# Reading a minibinder's interface with ribosomal protein uS9c

The binder covers a patch of β-sheet on small ribosomal subunit protein uS9c. Hydrophobic and polar side chains share this surface, and arginines from the neighbouring strand, loop and helix positions line its rim. The binder, a 78-residue helical protein, lays helices 1 and 3 across the patch.

Target sequence: MSITPIFGHGVGRRKSAIAQVQIVSGTGRLIINQQSGISYLQENPASILSIQSPLDFLDLQQKYDTIVHVEGGGIIGQAAAIQLGLARALCQMETSYRPLLKQKGYLTRDSREKERRKYGLKKARKAPQYSKR

Starting binder: DEIEEDNKFYLKVADRSYRKAKEILKKAKTEKVRKFAREVIAFAKKGRKQILEHMKKGEPADEIIFYVRKFYYDLKAQ

All structures and binding effects described here are computed, and none has been measured. Each trial makes one swap in the parent, meaning the best design so far, and is compared with that parent. Swapped residues always belong to the binder.

## Helix 1 and the charged periphery

Trial 1 makes the swap F9A in helix 1, and predicted affinity is about the same. The phenylalanine lies against target R13, S16 and I18, whereas alanine only grazes R13. Binder D6 now packs against R13 as well, which may offset some of the loss. Despite its contacts, the ring appears dispensable, and the parent keeps F9 only because the swap brings no gain.

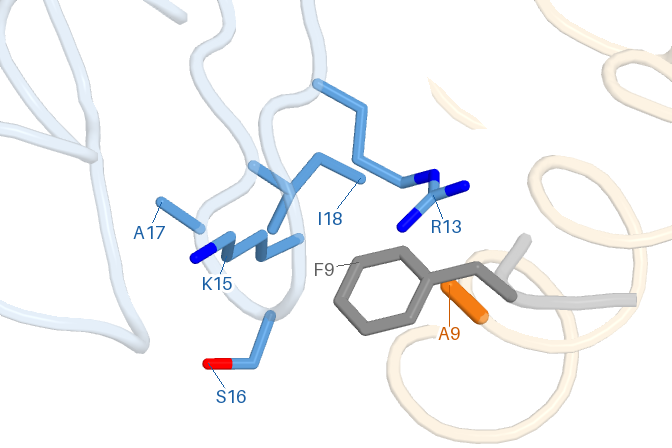
F9A beside target R13, S16 and I18, with the old side chain in gray, the new one in orange and target residues in blue. In every panel, a dashed line is a polar contact in that particular model; the text follows the consensus of the predictions, so the two can differ.

With D62S in helix 3, trial 2 gives weaker predicted binding. The aspartate forms a salt bridge with target R88, and the serine variant cannot be placed reliably on the target. Serine is short and uncharged, so the likely cause is the loss of this charge pair. D62 stays.

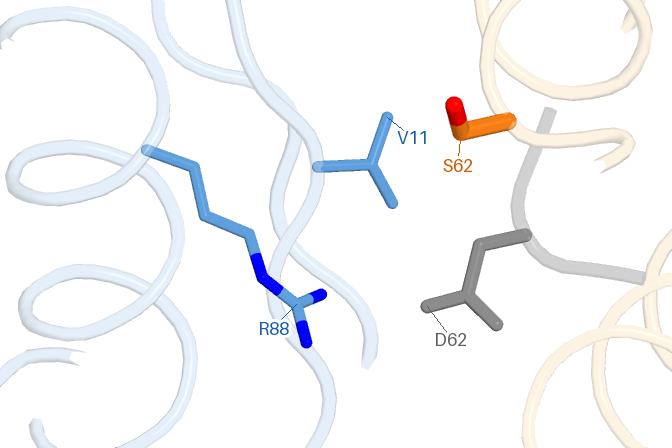
D62S with target V11 and R88.

Trial 3, E59H, leaves predicted affinity essentially unchanged. Position 59 sits in the loop before helix 3, where neither glutamate nor histidine makes lasting contact with the target. Its charge seems to matter little, and the swap is not kept.

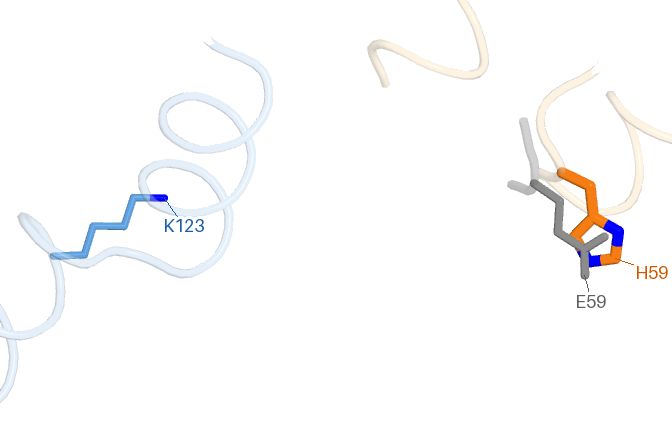
E59H with target K123.

In trial 4, E39V in helix 2 makes no real difference to predicted binding. Neither side chain engages the target consistently. Elsewhere, binder Y73 gains a hydrogen bond to target E71, but no advantage comes with it, so the parent is unchanged.

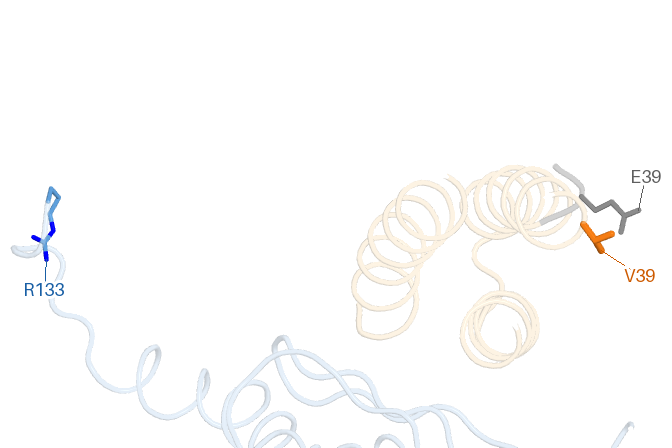
E39V with target R133.

Trial 5 tries R16H in helix 1, and predicted affinity is lower. The arginine makes a salt bridge with target E71, while the histidine variant has no dependable bound model. Histidine is shorter and mostly neutral, so it probably cannot supply the same reach or charge. R16 is retained.

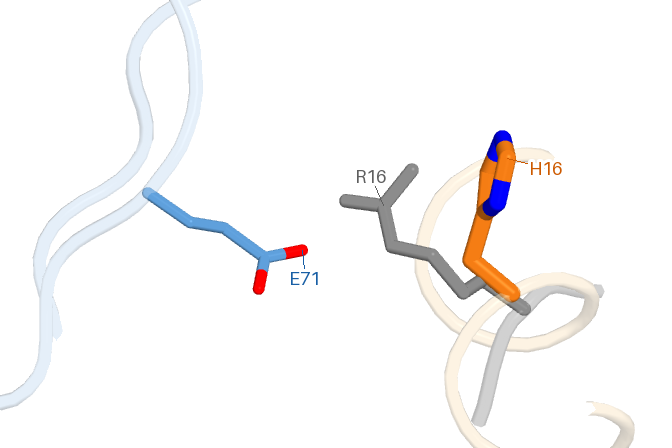
R16H with target E71.

Trial 6 brings E2Q, near the start of helix 1, and predicted binding holds steady. Glutamine still rests against target R109 but gives up the glutamate's salt bridge to it. Meanwhile, binder R69 gains a hydrogen bond to the backbone of target H69, and binder Y73 gains one to target E71. Either the salt bridge is worth little or these bonds compensate for it. The parent keeps E2.

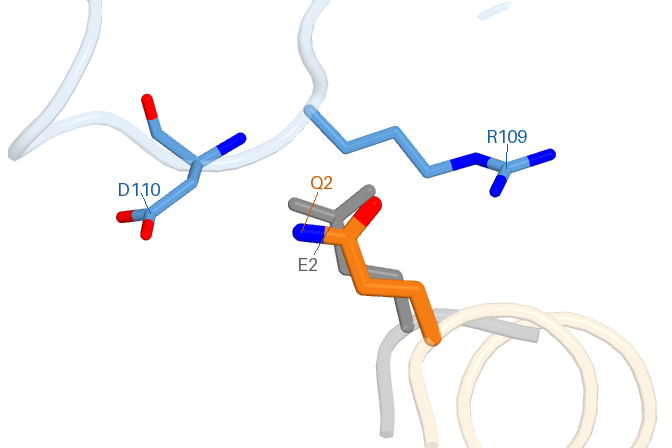
E2Q with target R109 and D110.

## Helix 3 over the sheet, and neighbouring helix 2

Y73R, the swap in trial 7, lowers predicted affinity. The tyrosine, toward the end of helix 3, packs against target H69. With arginine there, the binder's placement becomes uncertain. A long, positively charged side chain may fit poorly beside the histidine, even with target E71 nearby. The swap is dropped.

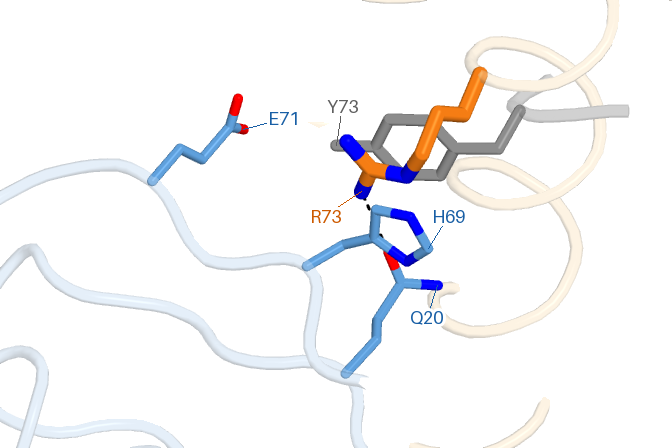
Y73R with target Q20, H69 and E71.

Trial 8 tests Y73N at the same position, and predicted affinity is about level with the parent's. Asparagine touches target H69, as tyrosine does. An aromatic ring is therefore not required in this parent, and a small, neutral polar group seems to serve. With nothing gained, Y73 remains.

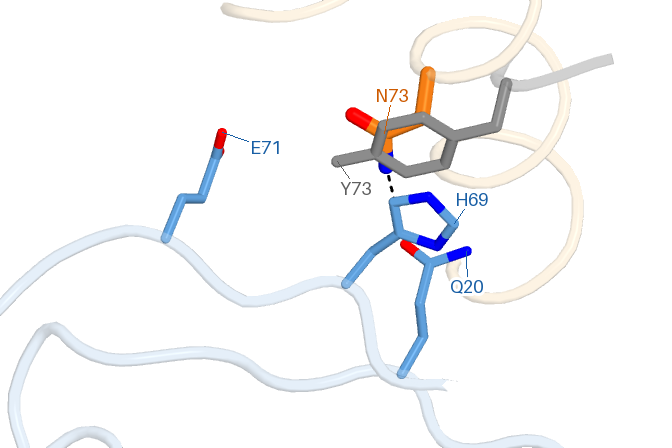
Y73N with target Q20, H69 and E71.

For trial 9 the swap is E63T in helix 3, and predicted binding is weaker. The glutamate both lies against target H9 and hydrogen-bonds to it. The threonine variant yields no trustworthy pose. Threonine may be too short to reach the histidine, and its β-branched shape is less suited to a helix. E63 stays.

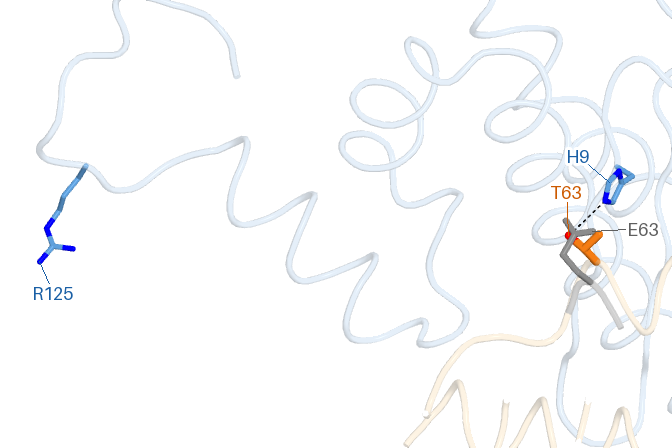
E63T with target H9 and R125.

Trial 10 introduces Q50N in helix 2, with no appreciable shift in predicted affinity. Neither amide has a stable contact with the target. The hydrogen bond from binder R69 to the backbone of target H69 appears again, still without benefit, and the swap is set aside.

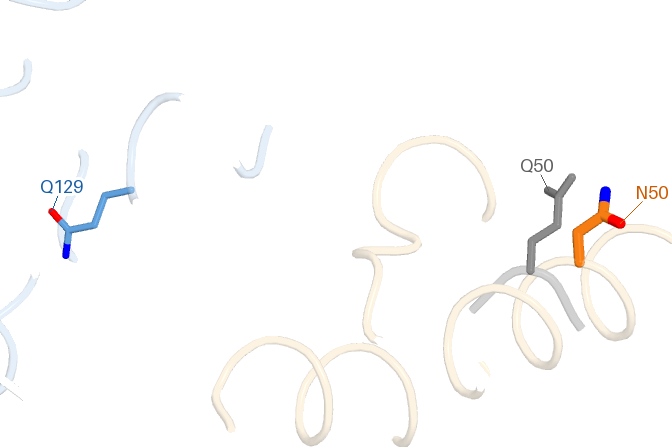
Q50N with target Q129.

After F66W in trial 11, predicted binding is much as before. The phenylalanine in helix 3 spreads over target H9, V11, Q20 and Q22, with a backbone hydrogen bond to Q20. Tryptophan keeps that bond and the packing on H9, V11 and Q20. It trades Q22 for I6 and G10 and adds a hydrogen bond to the backbone of target V21. The site accommodates the larger ring, but the added contacts bring no net gain, so F66 stays.

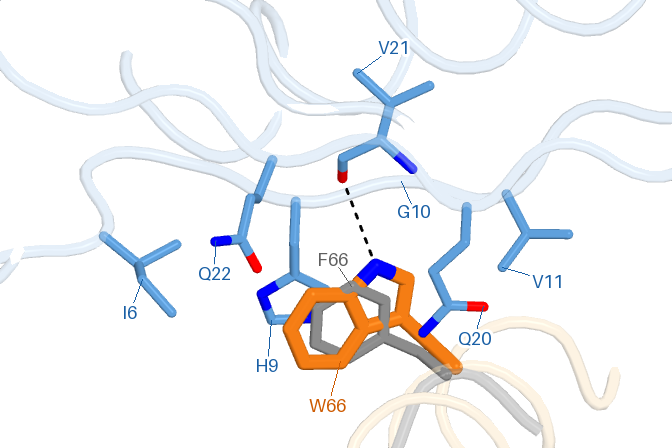
F66W with target I6, H9, G10, V11, Q20, V21 and Q22.

Trial 12 makes the swap K70R in helix 3, and predicted affinity falls. The lysine only brushes target I6 and Q20, yet the arginine variant has no well-defined position on the target. Such light contacts do not explain the result, although the bulkier guanidinium group may be hard to fit. K70 is kept.

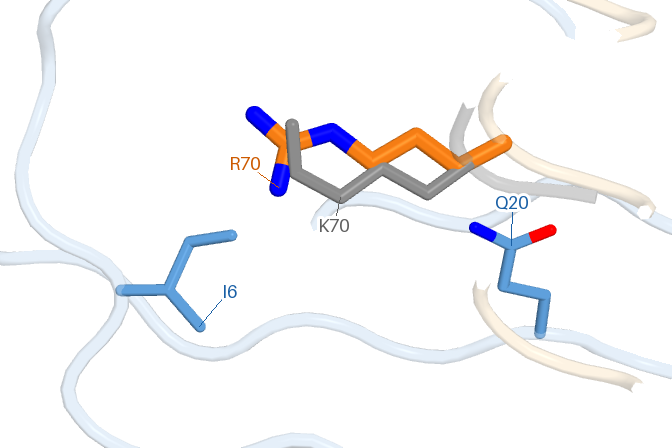
K70R with target I6 and Q20.

In trial 13, F66N weakens predicted binding. The phenylalanine covers the sheet around target H9, V11, Q20 and Q22, and with asparagine no convincing complex emerges. Since tryptophan is tolerated and a small polar residue is not, this site probably needs a broad, largely nonpolar surface. The parent is unchanged.

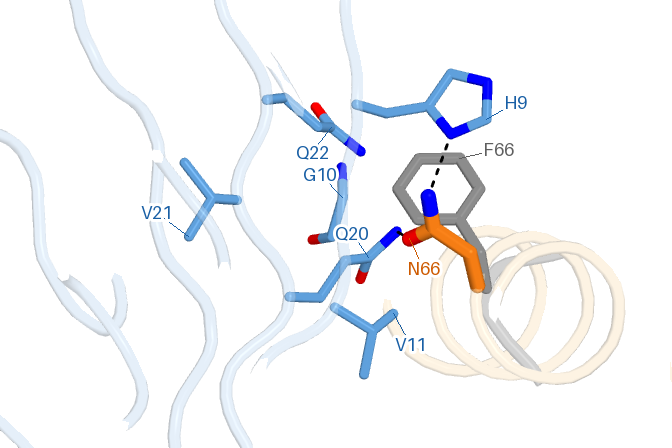
F66N with target H9, G10, V11, Q20, V21 and Q22.

## Positions outside the contact surface

Trial 14 tries I64N in helix 3, and predicted affinity is lower. The isoleucine has no persistent contact with the target, yet the asparagine variant cannot be docked with confidence. One plausible reading is that I64 supports the binder's own fold, which a polar side chain would disturb. The swap is discarded.

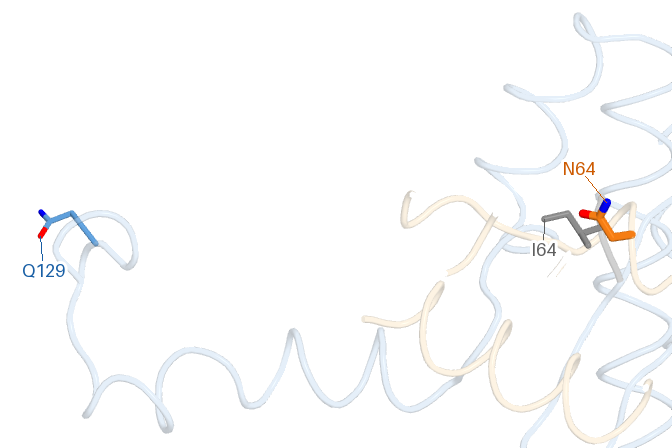
I64N with target Q129.

With I64L in trial 15, predicted binding is far weaker. Again the bound arrangement is uncertain, and there is no lost target contact to blame. Leucine is about as large and as hydrophobic as isoleucine, so polarity cannot account for both results. The position may depend on isoleucine's particular branching to pack within the binder. I64 stays.

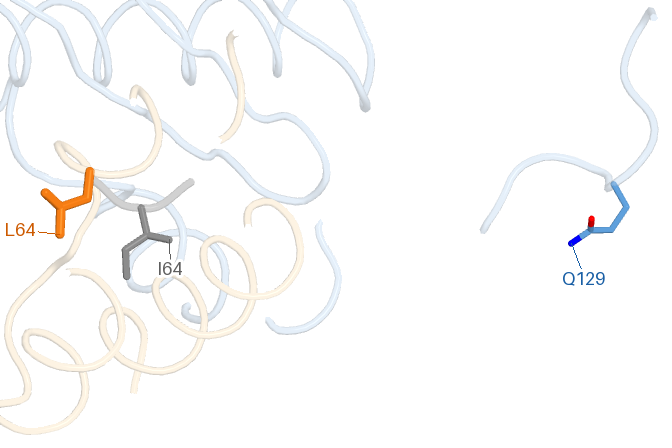
I64L with target Q129.

Trial 16 makes the swap Q50E in helix 2, and predicted affinity is higher. Like glutamine, the glutamate has no steady partner on the target. Binder R69 gains its hydrogen bond to the backbone of target H69, and binder Y73 gains its bond to target E71. Both also appear with E2Q, which brings no improvement, so they are not a sufficient explanation.

Because the neutral Q50N changes little, the negative charge may be what helps, perhaps through long-range attraction to this basic target or by stabilizing the binder. The Q50E design becomes the parent.

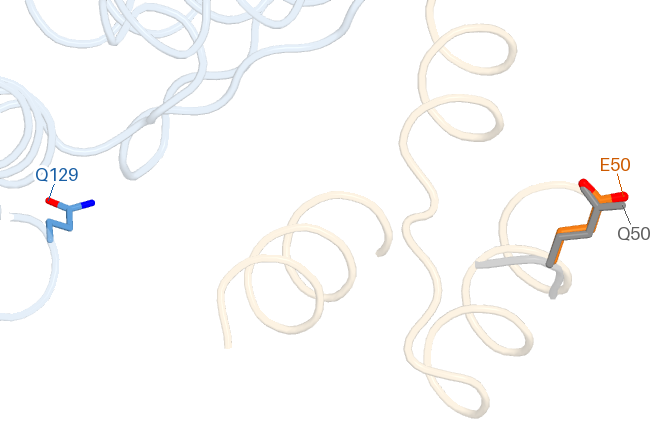
Q50E with target Q129.

## Helix 3 beside target H69 and E71

In trial 17, R69M in helix 3 makes predicted binding much stronger. In the parent, the arginine packs on target I18, hydrogen-bonds to the backbone of target H69 and forms a salt bridge with target E71. Methionine gives up those polar bonds and nestles against I18, Q20 and E71. Elsewhere, binder I3 now packs on target R112 and binder K70 on target I6, while binder E2 loses its salt bridge to target R109.

A flexible, nonpolar side chain probably suits this partly hydrophobic spot because it covers the surface without the cost of pulling a charge away from water. The distant changes suggest that the whole binder also settles a little differently. R69M joins Q50E in the new parent.

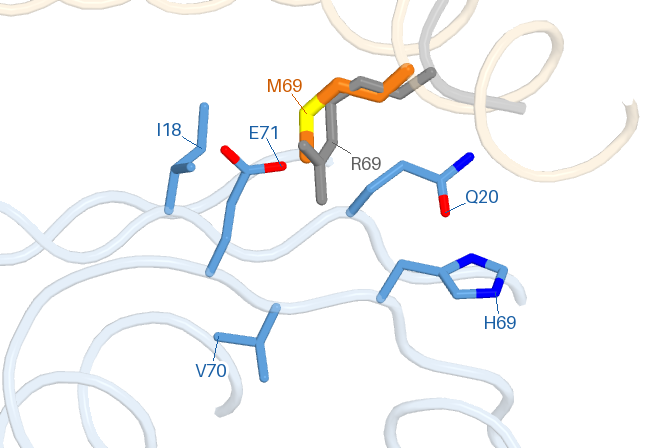
R69M with target I18, Q20, H69, V70 and E71.

Trial 18 swaps in Y73M, and predicted affinity is much lower. In this parent, the tyrosine packs on target H69 and hydrogen-bonds to target E71. Methionine keeps the packing but cannot make that bond. Binder M69 now also touches target H69, and binder I3 loses contact with target R112.

Taken with the tolerated asparagine and the unfavorable arginine, this suggests a preference for a neutral side chain able to hydrogen-bond, although those swaps were tested in an earlier parent. Y73 is retained.

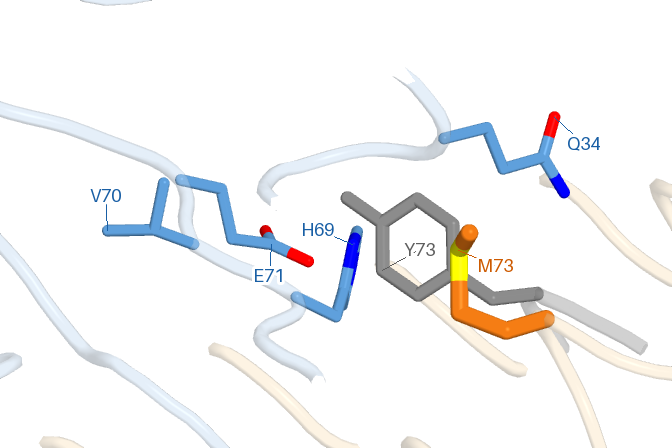
Y73M with target Q34, H69, V70 and E71.

## The interface as a whole

The best design overall carries Q50E and R69M. Its predicted affinity is far higher than that of the starting binder, and its interface is modelled with confidence.

Final binder: DEIEEDNKFYLKVADRSYRKAKEILKKAKTEKVRKFAREVIAFAKKGRKEILEHMKKGEPADEIIFYVMKFYYDLKAQ

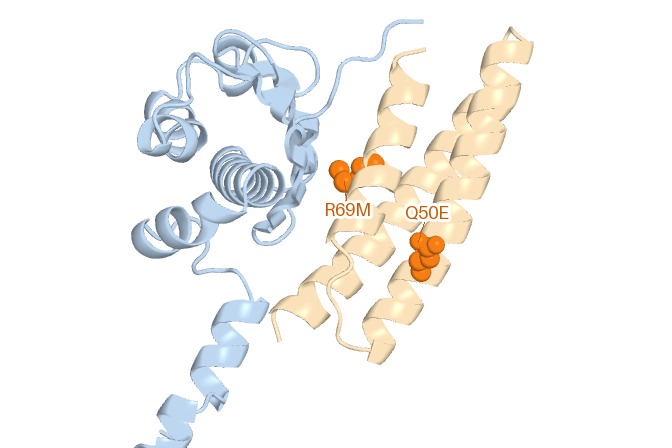
The final complex, with the target in pale blue, the binder in pale orange and the side chains that differ from the start as orange spheres.

The predictions favor nonpolar side chains over the middle of the target's sheet. Binder position 66 needs a large aromatic residue, phenylalanine or tryptophan, across target H9, V11 and Q20. Position 69 does much better with methionine than arginine against target I18, Q20 and E71. Binder Y10, V13 and I65 add to the cover over target V11 and I18, though their importance is untested.

Around that centre, the predictions favor specific polar partners: binder D62 for target R88, binder E63 for target H9, and binder R16 for target E71. Position 73 appears to suit a neutral hydrogen-bonding residue beside target H69 and E71. Outside the contact surface, glutamate is preferred at 50 and isoleucine at 64, while binder positions 2, 9, 39 and 59 tolerate the swaps tried.

The changes to avoid, according to these predictions, are shortening or neutralizing the side chains at 16, 62 and 63, placing a small polar residue at 66, using arginine at 70 or 73 or methionine at 73, and replacing I64, even with a residue as similar as leucine.